Engineer: A lysine stands out at this site on the bacterial protein desulfoferrodoxin, a positive charge among acidic residues, histidines and small hydrophobic patches.

The target sequence is: MSNEQKFFICEHCGNIIGMIEDAGVPVVCCGKKMTELVANTTDGAQEKHVPVVEVKDNLVYVSVGNVPHPMVEEHFIMWVYLRTNQGGQRKSLTPGSEPKVVFALTEDEEVIEVFEYCNIHGLWKTVL

The starting design, a two-helix minibinder, is: SLAAVEREIEAAEAEENRLDIALHKEKKSPNPNPRVIARLRRRLIRIYARLRQLRAMQEQLAQ

The two are predicted to dock like this:
């Protein structure tokens, strides 16, 4: 069975969800099936959106991206999600901050992938 | 001149950000204009290509 982390958006209201347990039934919002966010498929510049991930000791340093993404009210990275063999962590970002986050791992926790969400260019990820 | 390239990068990044915002706004409008969307996408493609060239020059000049 796949343990992929999936995210969905309501194109009407903008609600975003992350699936924790997938029973195979579509999630409905505003009378319609939510749309799956598919990472790395939008028009944005790859060098600004693909997360750069460095793991040192128990810390995971994430920068978005190799070229820093804008962090203005109209165009910014909204959140970063870390997926590990033991679960996930999410940290929010706000306009005016740098497009960077740090996560901490516990023992035996290994990074699988890191996602970021841009308010304009959608979902992007790096797989480790 | 490394300084001249860096100034051009900054200007091109500002234009890229402006185009990204304009394209998003048009796509979200009640009556999106396909001609405007296509024009904005073409301009973004060109600015991406220019930024790749400028960043390569920056890297080379910084060594």
């Amino acid at each position: 069975m796949s343990n992929e982390q999936k995210f969905f958006i309501c194109e009407h209201c903008g609600n975003i969800i992350g699936m924790i347990e997938d029973a195979g039934v579509p999630v409905v919002c505003c009378g319609k099936k939510m749309t799956e966010l598919v990472a790395n498929t939008t028009d944005g510049a790859q060098e600004k959106h693909v997360p750069v991930v460095e793991v040192k000791d128990n810390l995971v340093y994430v920068s978005v991206g190799n070229v820093p993404h804008p962090m203005v009210e109209e165009h910014f990275i909204m959140w970063v999600y870390l997926r590990t063999n033991q679960g996930g962590q999410r940290k929010s970002l706000t306009p005016g901050s740098e497009p960077k986050v740090v996560f901490a791992l516990t023992e035996d926790e290994e990074v699988i992938e890191v996602f970021e969400y841009c308010n304009i260019h959608g979902l992007w990820k790096t797989v480790l | 001149s490394l300084a001249a390239v860096e100034r051009e990068i900054e200007a091109a990044e500002a234009e890229e950000n402006r185009l990204d915002i304009a394209l998003h706004k048009e796509k979200k409008s009640p009556n999106p204009n396909p001609r405007v969307i296509a024009r904005l996408r073409r301009r973004l493609i060109r600015i991406y290509a220019r930024l790749r060239q400028l960043r390569a020059m920056q890297e080379q000049l910084a060594q």

How do they meet?

Analyst: All structures and binding effects here are computed, not measured. That lysine is the target's Lys48, which sits with Glu47 in a helix, while the rest of the site is loops. On the binder's first helix, Glu16 forms a salt bridge with Lys48, Asn17 and Asp20 hydrogen-bond to the target's His75 and His121 respectively, and Ile21 and His24 pack alongside. The second helix contributes Arg41, Tyr48 and Arg55. Each round is compared with the template, the best design so far.

Engineer: What does Glu59Ala do to the binder?

Analyst: It is predicted to leave binding about the same. Position 59, on the second helix, has no lasting contact with the target as either residue. The binder's Glu16 stops packing against the target's Lys48, at no evident cost. The template stays.

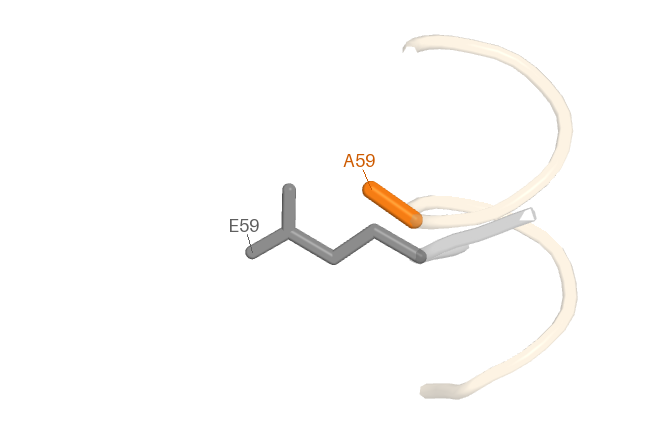
Glu59Ala, with no target residue near enough to draw; close-ups show the old side chain in gray, the new in orange and target residues in blue. Here and below, any dashes link polar atoms that lie close in one sampled model; the discussion ignores those that don't recur across predictions.

Engineer: And Arg52Val, on the same helix?

Analyst: Predicted binding hardly moves, so it is not kept. Arg52 only grazes the target's Glu47, and valine loses that touch. Elsewhere, the binder's Lys27 gains a salt bridge to the target's Asp43.

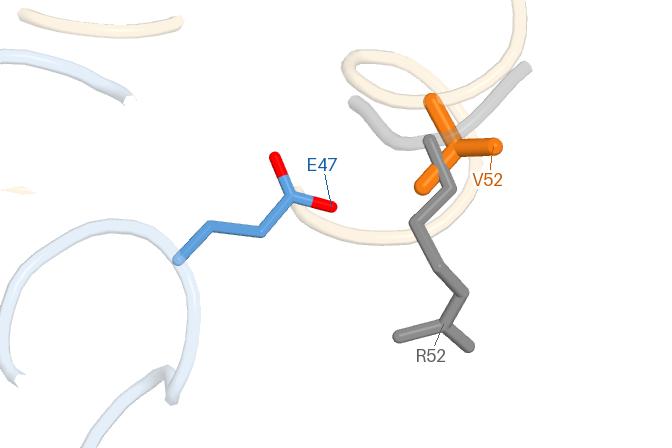
Arg52Val with the target's Glu47.

Engineer: What about His24Asn/Arg55Met?

Analyst: The pair is predicted to impair binding and is dropped. In the template, His24 rests against the target's Ile120, while Arg55 pairs with Glu47 and lies against Val67, close to the like charge of Lys48. The variant has no reliable placement on the target, and either mutation could be responsible.

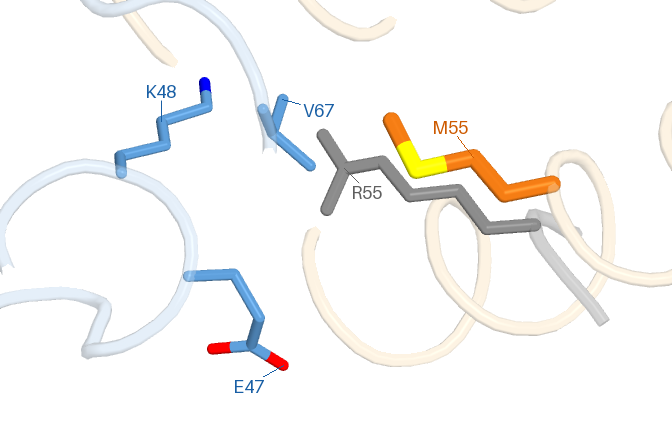
Arg55Met with the target's Glu47, Lys48 and Val67.

Engineer: How does Glu16Gln fare?

Analyst: No real change in binding is predicted, and Glu16 stays. Its packing and salt bridge with the target's Lys48 give way to a hydrogen bond. Glutamine has the same reach, so a neutral polar partner for the lysine seems sufficient here.

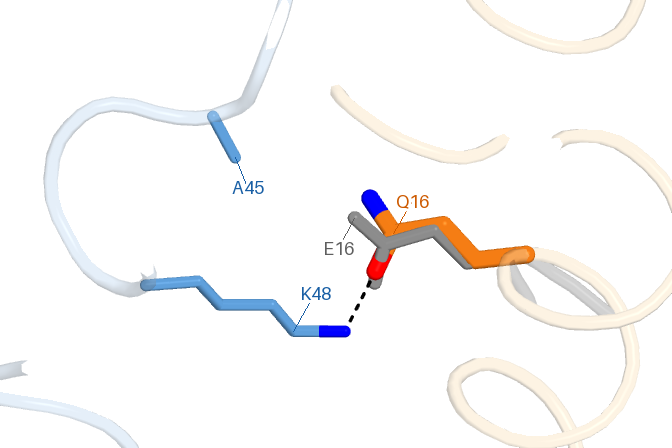
Glu16Gln with the target's Ala45 and Lys48.

Engineer: Next is Leu23Gln, on the first helix.

Analyst: This is predicted to improve binding, and it becomes the template. Leu23 has no steady contact, whereas Gln23 brushes the target's Asp43, and the binder's Arg41 now packs against that aspartate too. A polar amide may suit this acidic edge better than leucine, though the new contact is light.

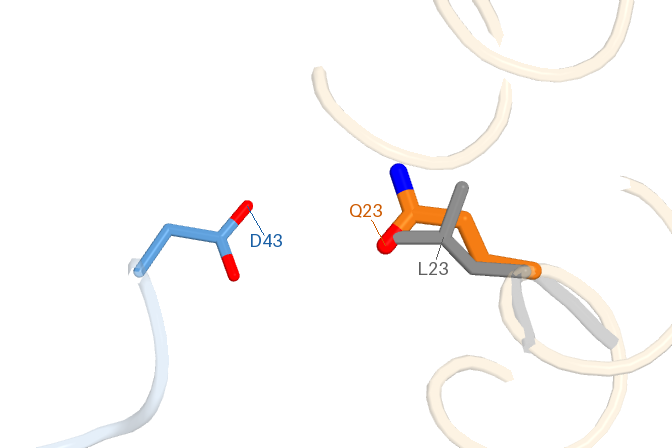
Leu23Gln with the target's Asp43.

Engineer: What happens with Arg55Met alone?

Analyst: It is predicted to impair binding, so Arg55 remains. In this template the arginine's steady contact is with the target's Val67, which methionine preserves. The binder's Lys27 and Arg52 even gain salt bridges, to the target's Asp43 and Glu47 respectively. The contacts therefore don't explain the loss, although a positive charge near Glu47 may matter.

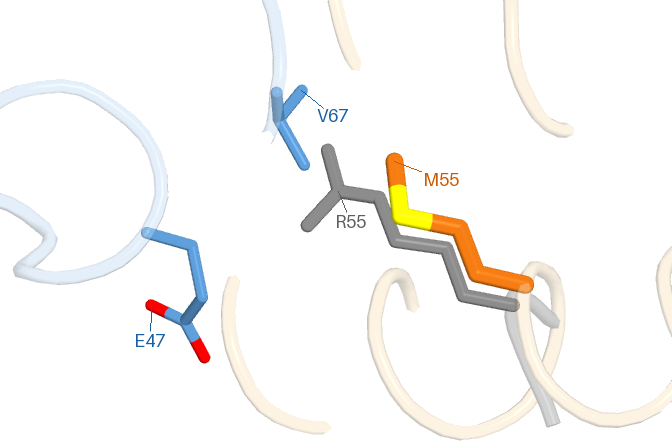
Arg55Met with the target's Glu47 and Val67.

Engineer: Take Glu16Phe/Ile21Leu.

Analyst: Together they are predicted to impair binding severely, and no trustworthy pose emerges. Phenylalanine cannot offer the target's Lys48 a salt bridge as Glu16 does. Leucine moves the branch point of Ile21, which fits against the target's Glu74 and His75. Either could do harm, and neither is kept.

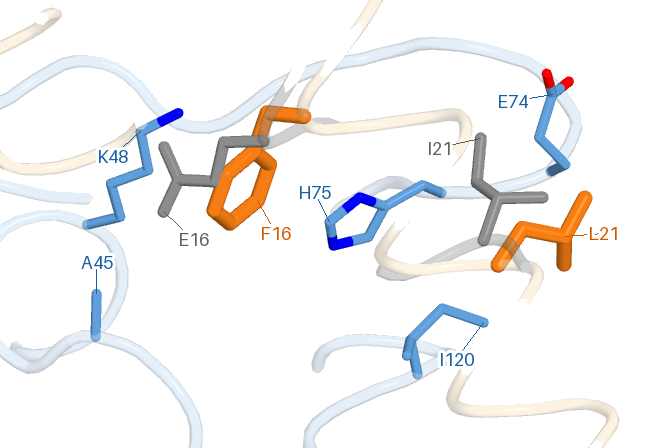
Glu16Phe/Ile21Leu with the target's Ala45, Lys48, Glu74, His75 and Ile120.

Engineer: And Ile21Arg?

Analyst: That is predicted to impair binding greatly, leaving the binder without a clear position. Arginine might look like a partner for the target's Glu74, but the packing of Ile21 against Glu74 and His75 probably calls for a compact hydrophobic shape. Isoleucine stays.

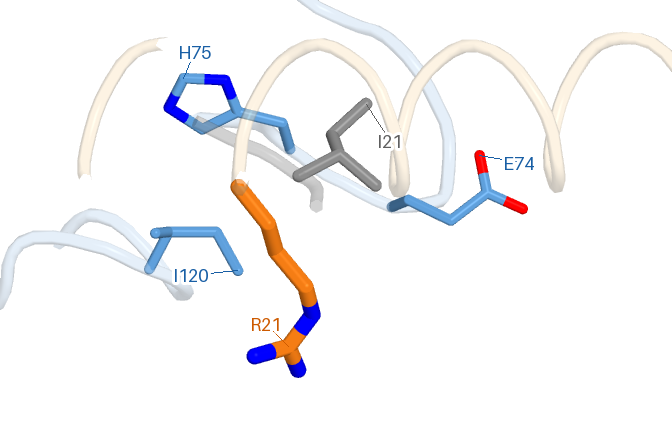
Ile21Arg with the target's Glu74, His75 and Ile120.

Engineer: What about His24Val, one turn along?

Analyst: It too is predicted to impair binding sharply and is discarded. His24 lies against the target's Ile120, and with valine the complex has no dependable model. A hydrophobic side chain is evidently not enough. The ring's reach and flat face may be what count, which would also fit the earlier variant containing Asn24.

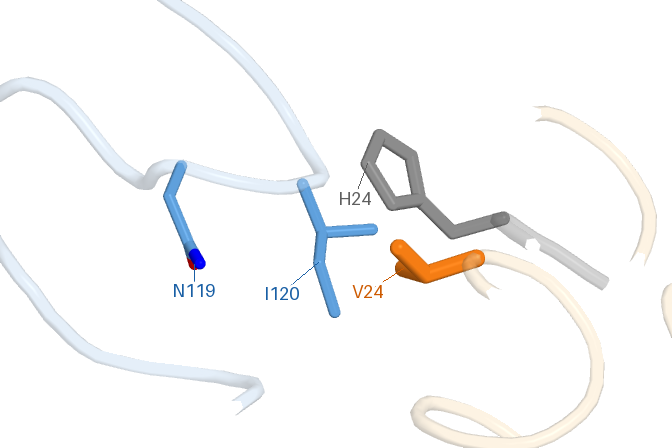
His24Val with the target's Asn119 and Ile120.

Engineer: What does Asp20Asn do?

Analyst: Binding is predicted to hold roughly steady, and the template is unchanged. Asn20 gives up the salt bridge that Asp20 makes with the target's Lys48 in this template, but still packs against His75 and His121 and hydrogen-bonds to His121. Shape and hydrogen bonding appear to matter more than charge here.

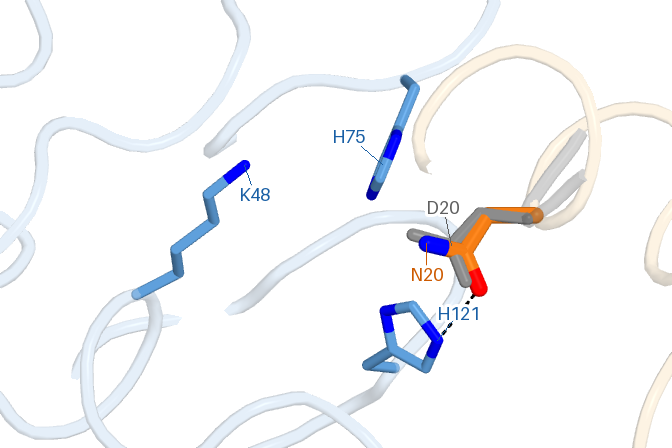
Asp20Asn with the target's Lys48, His75 and His121.

Engineer: And Glu16Arg/Asp20Asn?

Analyst: This combination is predicted to impair binding heavily and is set aside, with no convincing pose. Both original acids pair with the target's Lys48. Since Asp20Asn alone is tolerated, suspicion falls on Arg16, which would bring a positive charge up to the lysine, perhaps made worse by losing the second acid.

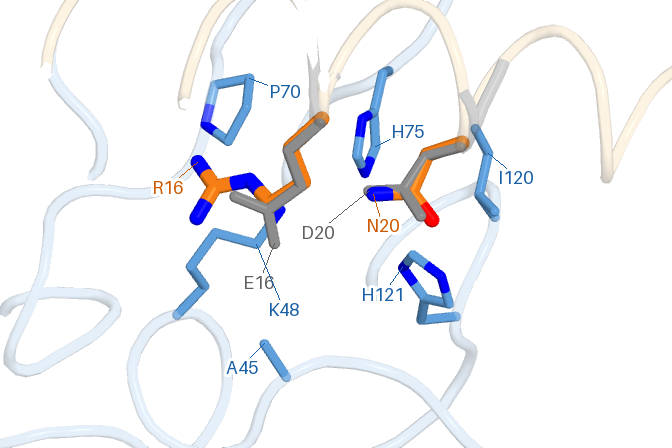
Glu16Arg/Asp20Asn, laid onto the template's pose, with the target's Lys48, His75 and His121.

Engineer: How about Glu13Ile/Glu16Asp?

Analyst: They are predicted to impair binding by a wide margin, so both glutamates stay. Glu13, on the first helix, only skims the target's Val67, while Glu16 holds Lys48. The variant's placement is uncertain. Aspartate may be too short at 16, or isoleucine may be unwelcome at 13; this round cannot separate them.

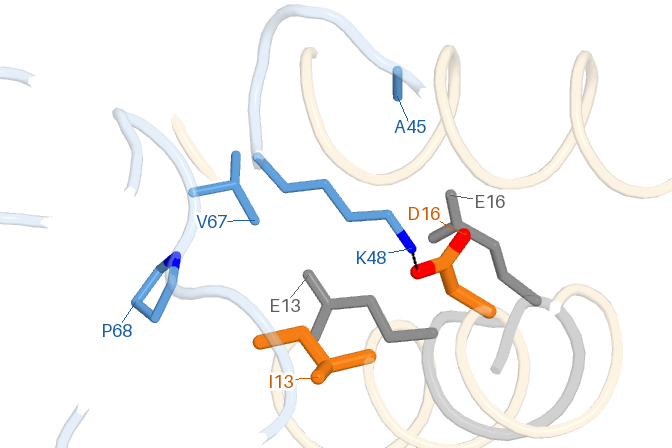
Glu13Ile/Glu16Asp with the target's Ala45, Lys48, Val67 and Pro68.

Engineer: And Glu16Lys by itself?

Analyst: That single mutation is predicted to impair binding drastically and is not kept. It replaces the salt-bridge partner of the target's Lys48 with another lysine, and no credible pose remains. Given that neutral glutamine is tolerated, repulsion is a likelier cause than simply losing the acid.

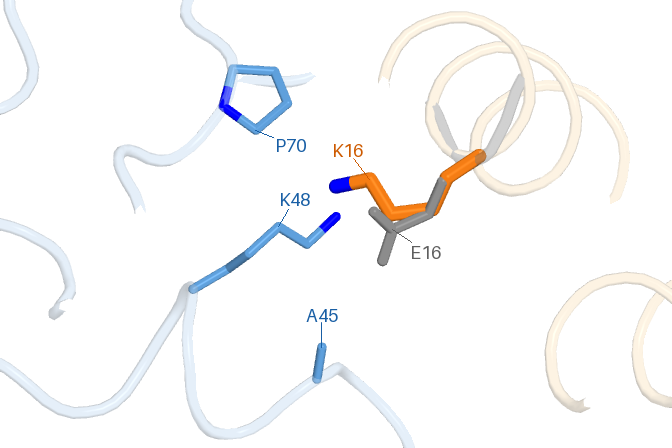
Glu16Lys, laid onto the template's pose, with the target's Ala45, Lys48 and Pro70.

Engineer: What about Tyr48Glu/Gln58Arg, on the binder's second helix?

Analyst: The pair is predicted to improve binding, and both mutations enter the template. The binder's Tyr48 packs against the target's Ala45, which the new glutamate only just reaches. Position 58 has no steady contact before or after. Meanwhile, the binder's Arg52 gains a salt bridge with the target's Glu47. That may contribute, but neither mutation can be credited alone.

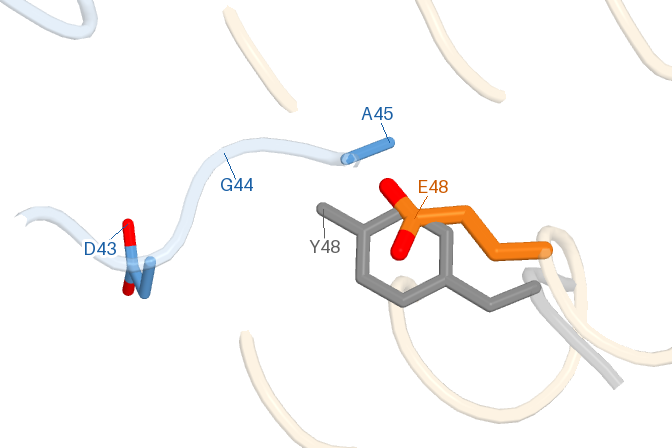
Tyr48Glu with the target's Asp43, Gly44 and Ala45.

Engineer: How does Ile21Leu/Arg55Lys compare?

Analyst: It is predicted to impair binding markedly and is dropped. Ile21 packs against the target's Glu74 and His75, and Arg55 against Val67, but the variant cannot be placed with confidence. Although both swaps look conservative, both change shape. Leu21 has now appeared in two poor variants, which is suggestive, but never on its own.

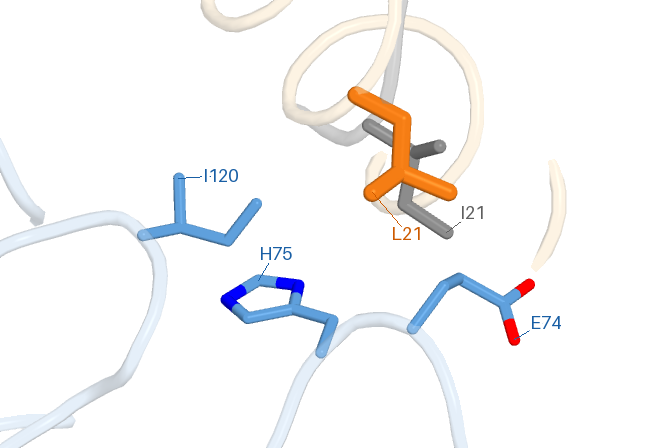
Ile21Leu with the target's Glu74, His75 and Ile120.

Engineer: And Glu13Gln/Asp20Ala?

Analyst: These are predicted to impair binding, and the template stands. Gln13 loses a faint touch on the target's Val67. Ala20 merely grazes His75, Ile120 and His121, giving up the aspartate's packing, its hydrogen bond to His121 and its salt bridge to Lys48. The binder's Glu16 also stops packing against Lys48. The contacts point toward position 20, though the mutations are not separated.

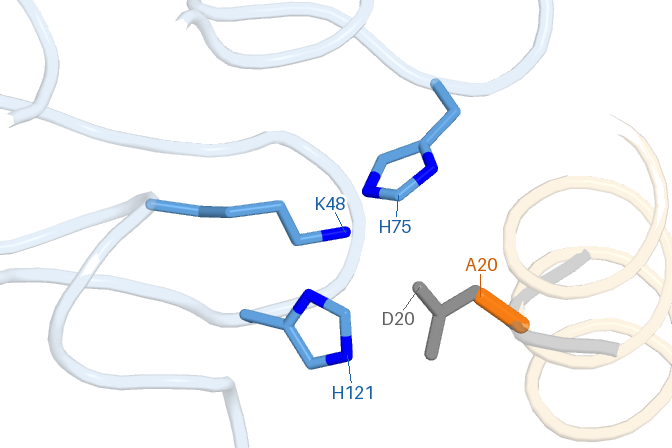
Asp20Ala with the target's Lys48, His75 and His121.

Engineer: What does Glu13Asp/Leu40Tyr do?

Analyst: It is predicted to improve binding and becomes the template. Where Glu13 skims the target's Val67, the shorter Asp13 forms a salt bridge with Lys48. The binder's Asp20 loses its own bridge to that lysine, and Arg55 sits close to the lysine's like charge. Position 40, on the second helix, has no steady contact as either residue. Asp13 is the more visible explanation, but Tyr40 could contribute indirectly.

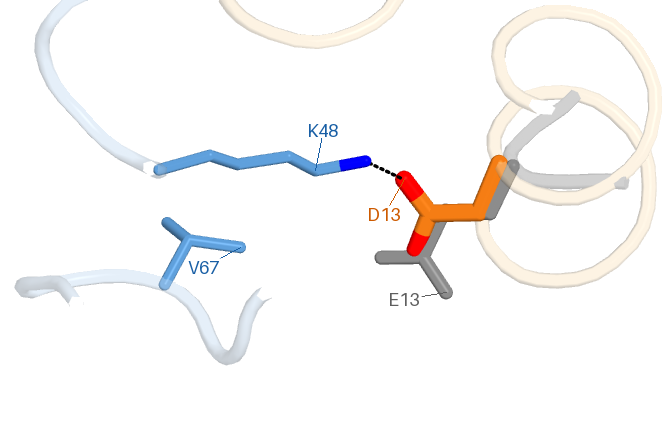
Glu13Asp with the target's Lys48 and Val67.

Engineer: And Asp13Leu?

Analyst: That is predicted to impair binding strongly, so Asp13 stays. Leucine trades the salt bridge with the target's Lys48 for a glancing contact with Val67. The binder's Asp20 regains its bridge and Arg55 is no longer close to the lysine, yet these do not compensate. Position 13 seems better served by an acid than by a hydrophobic residue, consistent with the earlier Ile13 variant.

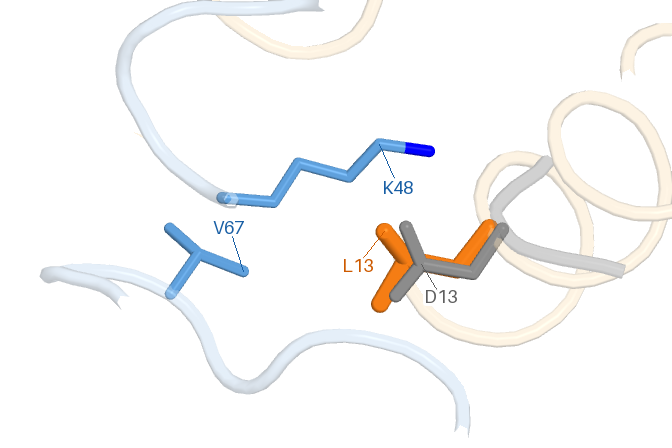
Asp13Leu with the target's Lys48 and Val67.

Engineer: Which design comes out best overall?

Analyst: The one carrying Glu13Asp/Leu23Gln/Leu40Tyr/Tyr48Glu/Gln58Arg. It is predicted to bind far better than the start, with a confidently modelled interface.

Its sequence is: SLAAVEREIEAADAEENRLDIAQHKEKKSPNPNPRVIARYRRRLIRIEARLRQLRAMREQLAQ

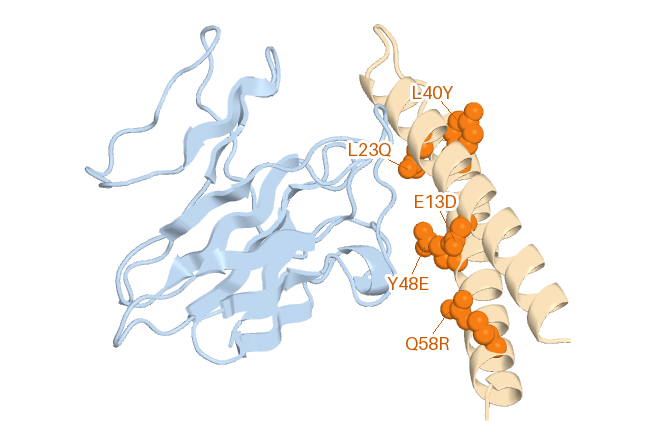
The final complex, with the target in pale blue, the binder in pale orange and side chains that differ from the start as orange spheres.

Engineer: So what does this target want from a binder?

Analyst: The predictions favor a first helix that meets the target's Lys48 with acids, Asp13 and Glu16, although glutamine is tolerated at 16. Further along, they favor a short hydrogen-bonding residue at 20, aspartate or asparagine, for the target's His121, isoleucine at 21 against Glu74 and His75, and histidine at 24 against Ile120. The binder's Asn17 contacts the target's Pro70 and His75 but is never varied. Glutamine is preferred to leucine at 23, beside the target's Asp43.

On the second helix, the modelled interface uses arginines. Arg41 engages the target's Asp43, and Arg52 and Arg55 pair with Glu47, with Arg55 also covering Val67. Of these, Arg55 has the clearest support, since Arg41 is untested and Arg52 is replaceable in the starting design.

The predictions argue against a positive charge at 16, leucine at 13, arginine at 21, valine at 24 and methionine at 55. They also cast doubt on alanine at 20 and leucine at 21, though those appear only alongside other mutations.